Designing a minibinder against CheD

The binder covers a surface of loops and short stretches of strand, where exposed hydrophobic side chains lie among polar and charged ones. This surface belongs to the probable chemoreceptor glutamine deamidase CheD from Nitrososphaerota.

Target sequence: MFANNLVETTKEISVPMAGLEIVSGDSILRTFVGSCVAVCIYDKEKKIGGMAHIMLPKNNTGNSTKGTKQEGKFADEAIDVIIEKLKNISPSLKLQAKIAGGAKIFAHESETGTLNIGNKNIIEVRLILQEKKIPLISQSVGAKNGRWVTFHCDTQKVIVKENNGEKII

Starting binder, 68 residues in three helices: VDDFFDRLAEIDNEELREFYEEYEEEIAEIEEEFDRRVKEGGGRGFEEIFEEYMRRFFELYMRYRRSR

Predicted structure:
Amino acid sequence: MFANNLVETTKEISVPMAGLEIVSGDSILRTFVGSCVAVCIYDKEKKIGGMAHIMLPKNNTGNSTKGTKQEGKFADEAIDVIIEKLKNISPSLKLQAKIAGGAKIFAHESETGTLNIGNKNIIEVRLILQEKKIPLISQSVGAKNGRWVTFHCDTQKVIVKENNGEKII
Amino acid sequence: VDDFFDRLAEIDNEELREFYEEYEEEIAEIEEEFDRRVKEGGGRGFEEIFEEYMRRFFELYMRYRRSR
Repeated sequence: MFANNLVETTKEISVPMAGLEIVSGDSILRTFVGSCVAVCIYDKEKKIGGMAHIMLPKNNTGNSTKGTKQEGKFADEAIDVIIEKLKNISPSLKLQAKIAGGAKIFAHESETGTLNIGNKNIIEVRLILQEKKIPLISQSVGAKNGRWVTFHCDTQKVIVKENNGEKII
Repeated sequence: VDDFFDRLAEIDNEELREFYEEYEEEIAEIEEEFDRRVKEGGGRGFEEIFEEYMRRFFELYMRYRRSR
């Protein structure tokens, strides 16, 4: 007789600033981002994934955040931590990523594409993903407002909610 | 200086959204100030600039908290 499979209950987990969480199945990760970046990294076939609320691209402090509440703070460490935690669940991974963030309140339309406090993190996160050979499947970047970002682990949909609507990426 | 990032990491996401909404103009002023520094440096020193931005952001958040 085989062990019974439990029906997973949908679970929504809030990811704070500098935070990092791992989920599986039909669980949901949710965070609010302004100029920071929400990075979602997942294995589609295994339905496991993680989200980090990233604030800075690289840890140049000499003090690791691993094992702390700030595991998501630096993109270089956070992405490594997500990968490590996912490898503990399954040693063979096919990773993809989706990102959202880099908003700037009162962004001037004439400054679109100009390097600023909001888009630098996005640029650096994209470089890190490329270096790690993790395909960036979709992104929602450079909006004028803070946004809710929700990752649905079972479908890999990322929902980005702004003041005037929402977008699936 | 204490690690204000630990304090930031404790902020509830709904409270963060409320703070953004209520202090939108003041946050935007801080953003504009630090945008100039990012632009002037061509992206050099971004981590240091962003940490100073987040320190000002945290100071503003503390004002919001005290007004509650």

All structures and binding outcomes here are computed, and none has been tested experimentally. Each design mutates the template, meaning the best binder so far, and is compared with it.

1. Binder residues Ala9 and Glu14 only graze the target, the first at Pro16 and Met17, the second at Trp148. Would Ala9Trp with Glu14Met help or hurt the predicted interaction? Hurt, badly. No reliable complex emerges, so there are no contacts to explain why.

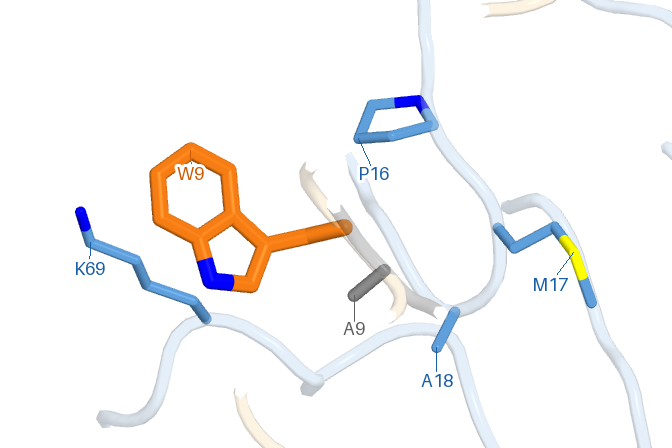
Ala9Trp near target Pro16 and Met17, with the old side chain gray, the new one orange and target residues blue. Only one of the repeated predictions is pictured each time, with dashes for its possible hydrogen bonds; the text counts only contacts that most of the models share.

2. Tyr20 rests on the target's Phe32, Gly34 and Ile105, and Phe46 on its Leu56, Pro57, Ile117, Lys120 and Asn121. Is binding lost with Tyr20Arg and Phe46Met? Yes, predicted binding falls steeply, and the model cannot place the binder confidently. Removing two rings from largely nonpolar patches may be responsible.

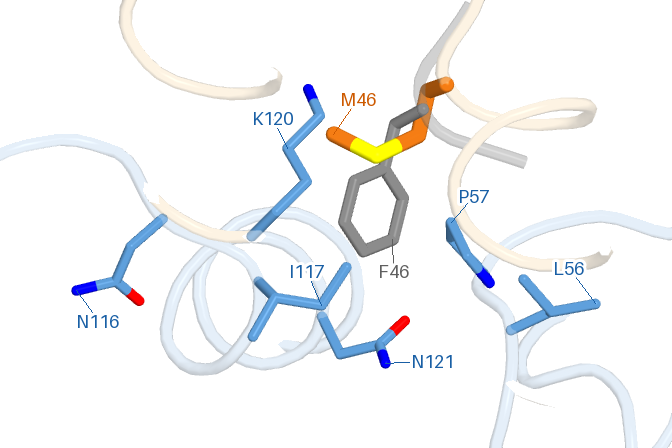
Phe46Met, laid onto the template's pose, near target Leu56 and Ile117.

3. Asp3 hydrogen-bonds to the target's Gln70, while Phe50 lies against its Met55, Leu56 and Ile117. What are Asp3Thr and Phe50Trp likely to do to binding? Likely diminish it greatly. The binder's position becomes uncertain; perhaps tryptophan is too bulky here, though either mutation could contribute.

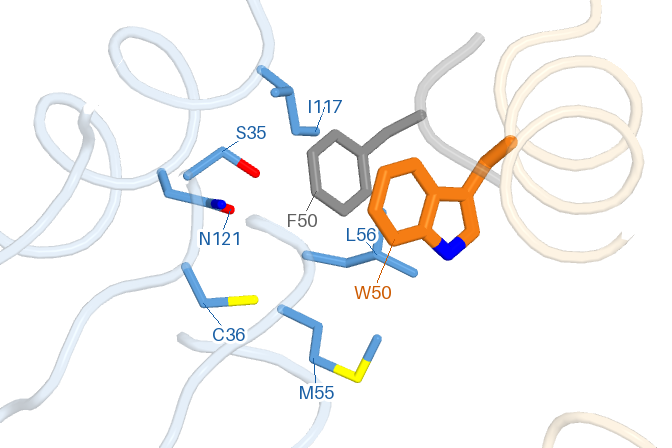
Phe50Trp beside target Met55, Leu56 and Ile117.

4. Arg17 leans on the target's Phe32 and Trp148, and Ile27 on its Ile105. Will CheD be bound less tightly after Arg17Ala and Ile27Leu? Yes, less tightly, the model predicts. Ala17 keeps both aromatic partners, and Glu14 gains a salt bridge to target Arg30. However, Leu27, Glu24 and Glu31 all stop packing against CheD's Ile105, which may explain the decline.

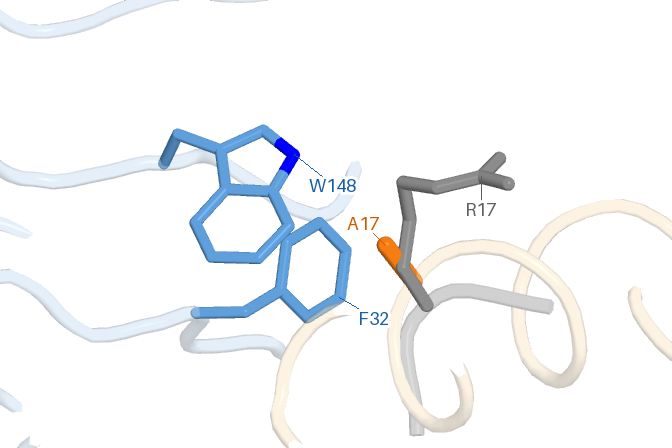
Arg17Ala beside target Phe32 and Trp148.

5. Arg17 and Tyr20 both touch the target's Phe32. Would Arg17Tyr with Tyr20Trp help or hurt? Hurt, by prediction. Both keep their partners and Trp20 also reaches target Gly146, but Tyr53 loses its hydrogen bond to target Ser35. The larger side chains may unsettle the fit.

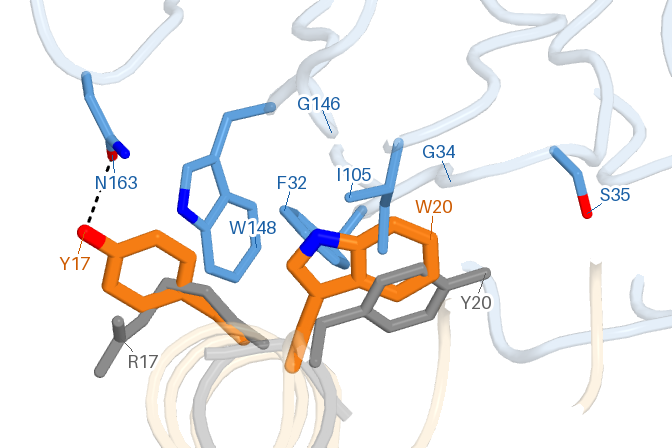
Arg17Tyr and Tyr20Trp near target Phe32, Gly146 and Trp148.

6. Asn13 hydrogen-bonds to the target's Ser14 and the backbone of its Val15 and Phe32; Glu31 bonds to its Ile105 backbone. Is binding lost with Asn13Gln and Glu31Gly? Yes, modelled binding declines sharply. Gln13 bonds to target Thr31 and Phe32 but misses Ser14 and Val15, and Gly31 makes almost no contact. Glutamine may be too long for this network, and glycine may loosen the helix.

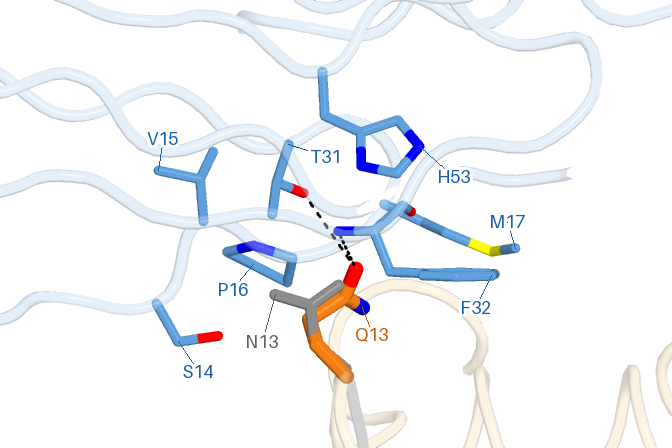
Asn13Gln among target Ser14, Val15, Thr31 and Phe32.

7. Asp3 bonds to the target's Gln70, and Glu32 brushes its Lys104 and Phe106. What are Asp3Glu and Glu32His likely to do to binding? Likely weaken it severely. Glu3 finds no lasting partner, His32 just skims target Glu111, and Tyr53's bond to target Ser35 disappears. These changes only partly explain so large a drop.

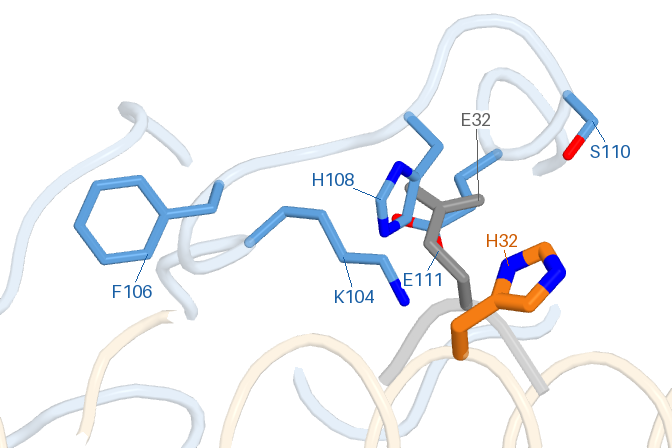
Glu32His near target Lys104, Phe106 and Glu111.

8. Glu31 contacts the target's Lys104 and Ile105, while Ile49 grazes its Ile117. Will CheD be bound less tightly after Glu31Ser and Ile49Leu? Yes, a weaker hold is expected. Leu49 loses touch, and Ser31 gives up the backbone bond to target Ile105. Like glycine, serine seems too short to reach properly.

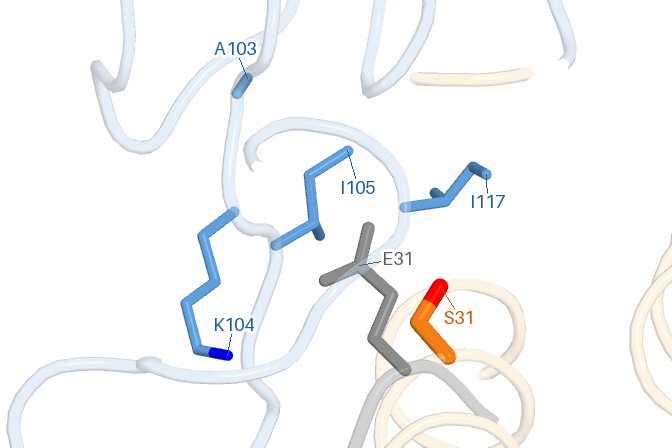
Glu31Ser near target Lys104 and Ile105.

9. Ala9 skims the target's Pro16 and Met17, and Arg17 lies on its Phe32 and Trp148. Would Ala9Met with Arg17Ala help or hurt? Help, the model predicts, and this design becomes the template. Met9 reaches target Pro16, Ala18, Lys69 and Gln70, plausibly filling unused space. Ala17 keeps its partners, and Glu14 again pairs with target Arg30, perhaps freed from the neighboring arginine. Neither mutation is tested alone.

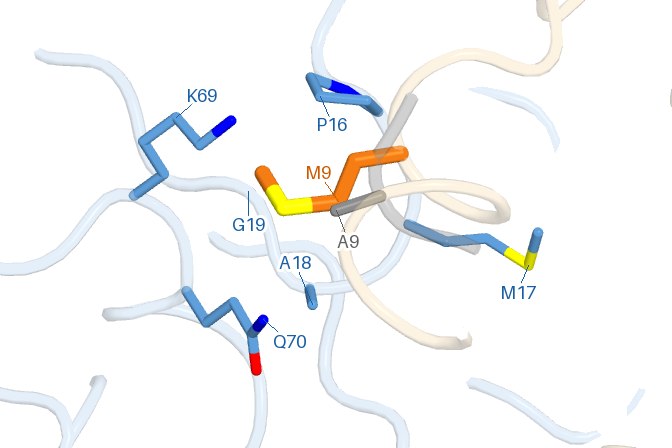
Ala9Met among target Pro16, Ala18, Lys69 and Gln70.

10. Leu16 touches the target's Met17 and Phe32, and Ala28 starts out against its Ile105 and Phe106. Is binding lost with Leu16Val and Ala28Leu? No, it is predicted to be preserved, and the template stays. Val16 keeps only Phe32, Leu28 has no steady partner, and Asp35's salt bridge to target Lys104 breaks. Added packing by Val38, Phe46 and Glu47 may compensate.

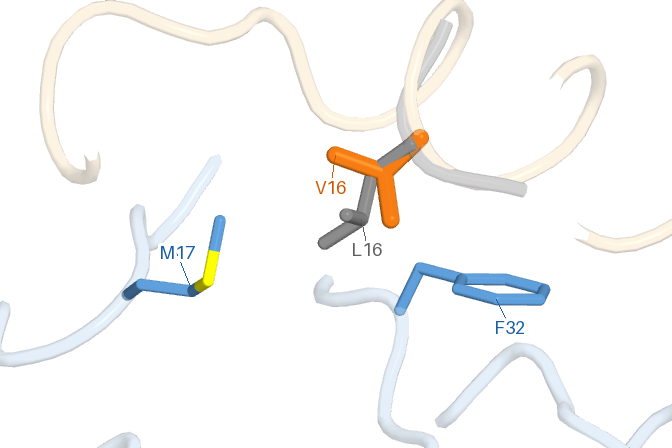
Leu16Val beside target Met17 and Phe32.

11. Asp6 hydrogen-bonds to the target's Gln70, and Leu16 sits against its Met17 and Phe32. What are Asp6Ile and Leu16Met likely to do to binding? Likely reduce it drastically. Met16 keeps both partners, but Ile6's side chain cannot hydrogen-bond. The Asp35 salt bridge also breaks, but the previous design tolerates that, making position 6 the likelier cause.

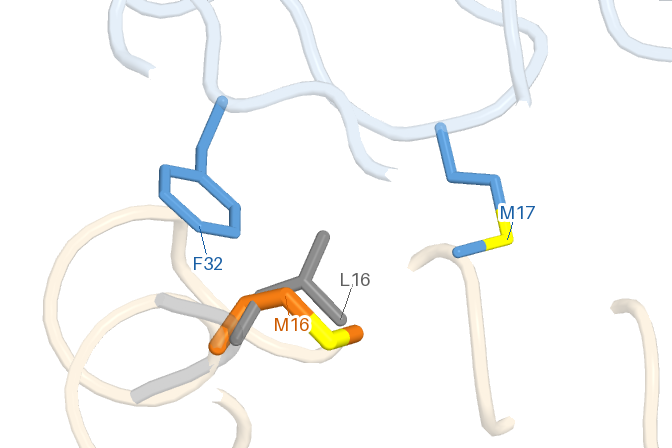
Leu16Met beside target Met17 and Phe32.

12. Phe34 rests on the target's Ile117, and Met54 on its Met55. Will CheD be bound less tightly after Phe34Ile and Met54Leu? No, about equally tightly in the model, so the template stays. Ile34 nearly loses contact, Leu54 keeps its partner, and Glu31 gains a salt bridge to target Lys104. Both positions apparently accept other hydrophobic shapes.

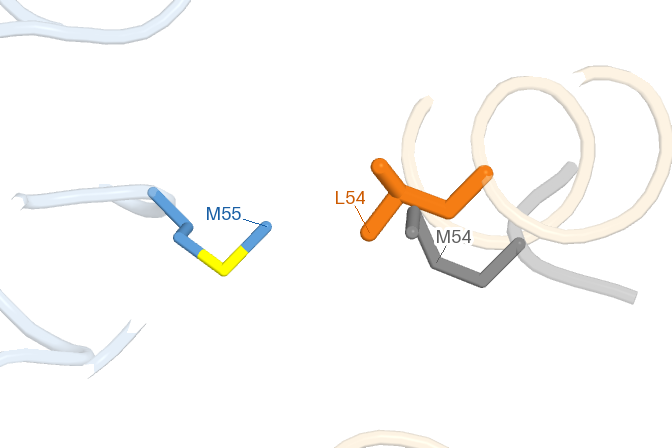
Met54Leu against target Met55.

13. Phe5 lies on the target's Met55 and Lys73, and Tyr20 on its Phe32, Gly34 and Ile105. Would Phe5Pro with Tyr20Phe help or hurt? The prediction is that they hurt considerably. Phe20 keeps its partners, whereas Pro5 only brushes target Gln70. Proline removes a ring's broad contact and may distort the first helix.

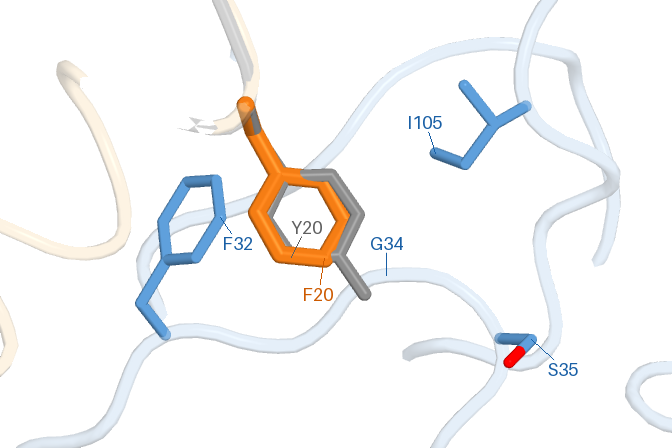
Tyr20Phe near target Phe32, Gly34 and Ile105.

14. Ala17 meets the target's Phe32 and Trp148, and Phe50 its Met55 and Leu56. Is binding lost with Ala17Asn and Phe50Val? Yes, predicted binding collapses, leaving no trustworthy pose. Asparagine may suit the aromatic patch poorly, and valine may leave a gap.

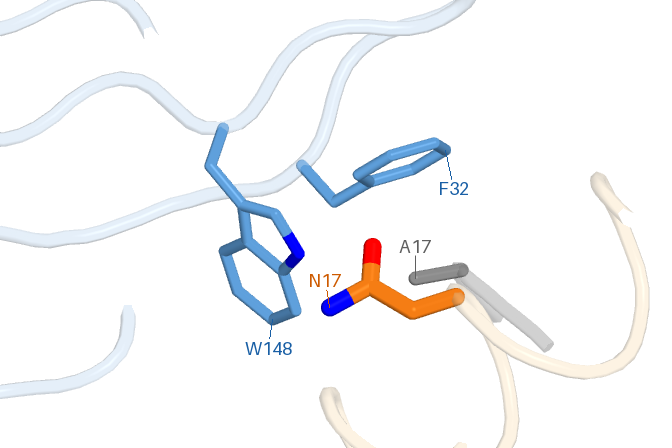
Ala17Asn, laid onto the template's pose, near target Phe32 and Trp148.

15. Phe5 touches the target's Met55 and Lys73, and Met9 its Pro16, Ala18, Lys69 and Gln70. What are Phe5Trp and Met9Ala likely to do to binding? Likely very little, and neither is carried forward. Trp5 adds target Leu56 and Gln70, while Ala9 retreats to a glancing contact. Gain and loss may cancel.

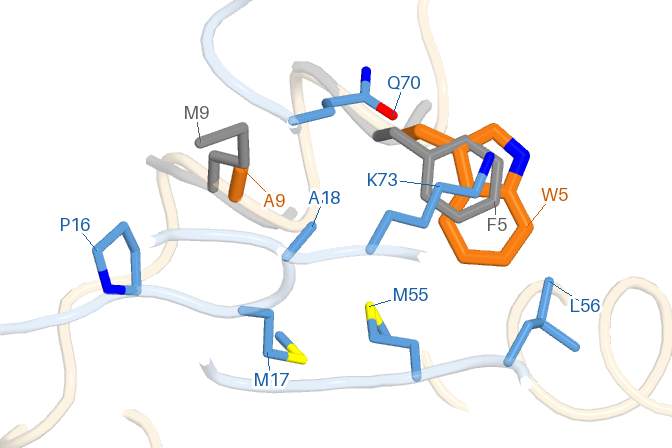
Phe5Trp and Met9Ala near target Pro16, Met55 and Gln70.

16. Phe5 sits on the target's Met55 and Lys73, while Glu14 pairs with its Arg30 and touches its Trp148. Will CheD be bound less tightly after Phe5Trp and Glu14Asp? No, more tightly by prediction, making this the template. Trp5 adds target Leu56, and Asp14 keeps both partners. The broader ring, now alongside Met9, may help, though the shorter acid could share the credit.

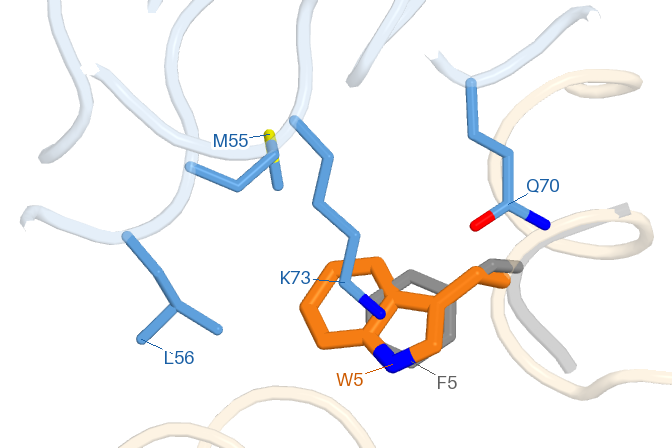
Phe5Trp against target Met55, Leu56 and Lys73.

17. Asp14 forms a salt bridge with the target's Arg30, and Tyr53 rests on its Ile117. Would Asp14Trp with Tyr53Ser help or hurt? Hurt, according to the model. Trp14 touches target Arg30 and Trp148 but has no charge to pair, and Ser53 loses contact. Either loss could account for it.

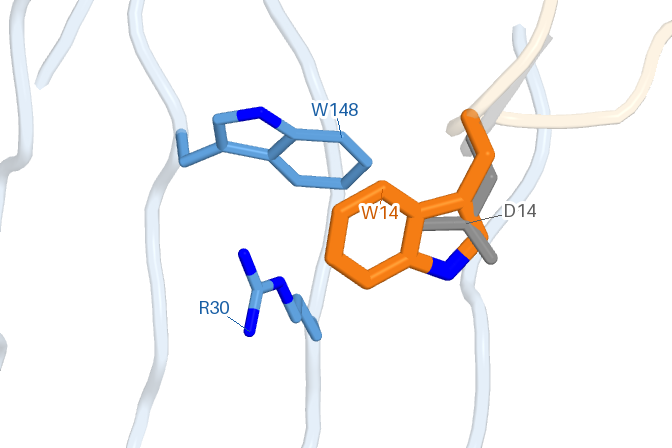
Asp14Trp beside target Arg30 and Trp148.

18. Trp5 covers the target's Met55, Leu56 and Lys73, while Asp35 pairs with its Lys104 and bonds to its Ile117 backbone. Is binding lost with Trp5Arg and Asp35Glu? Yes, computed binding drops heavily. The binder shifts, Arg5 merely grazes target Gln70, and Glu35 keeps the backbone bond but not the salt bridge. Arginine probably suits the nonpolar patch and nearby lysine poorly.

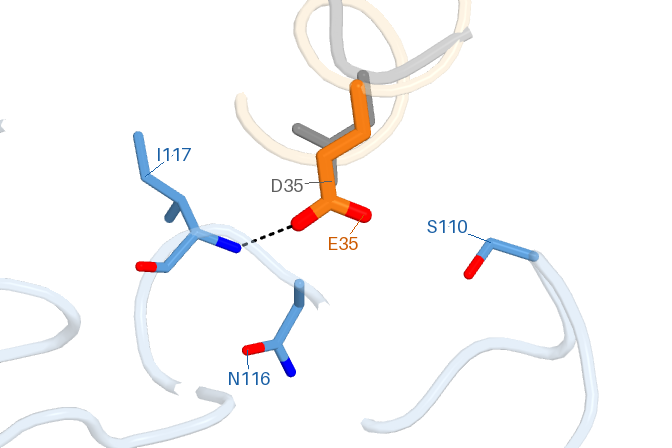
Asp35Glu, with the template laid onto the new pose, near target Asn116 and Ile117.

The best binder is design 16, carrying Phe5Trp, Ala9Met, Glu14Asp and Arg17Ala. Its interface is modelled confidently and predicted to be far better than the starting one.

Final sequence: VDDFWDRLMEIDNDELAEFYEEYEEEIAEIEEEFDRRVKEGGGRGFEEIFEEYMRRFFELYMRYRRSR

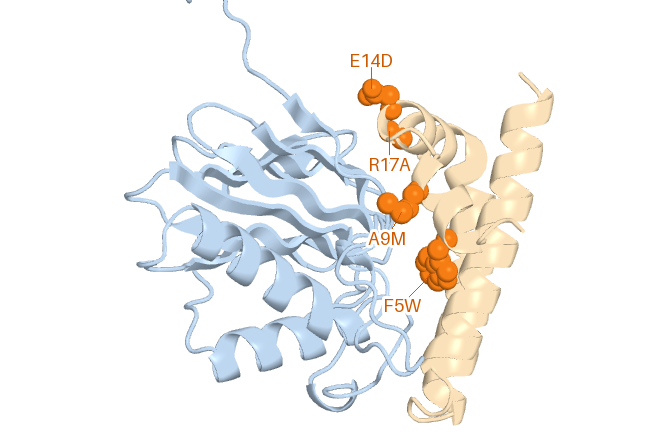
The final complex, target pale blue and binder pale orange, with changed side chains as orange spheres.

What does CheD want from a binder? Since mutations come in pairs, single-position lessons are inferences. The predictions favor hydrophobic cover over the target's Met55 and Leu56, from tryptophan at binder position 5 and phenylalanine at 46 and 50. They also favor methionine at 9 against target Pro16, with alanine at 17 and tyrosine at 20 over target Phe32.

The favored polar contacts are Asp6 to target Gln70, Asn13 to the target backbone, an acid at 14 facing target Arg30, and Asp35 to the backbone of target Ile117. Positions 16, 28, 34 and 54 tolerate some hydrophobic swaps. The predictions argue against proline or arginine at 5, losing the acid at 3, 6 or 14, lengthening 3 or 13, shortening 31, and resizing 50.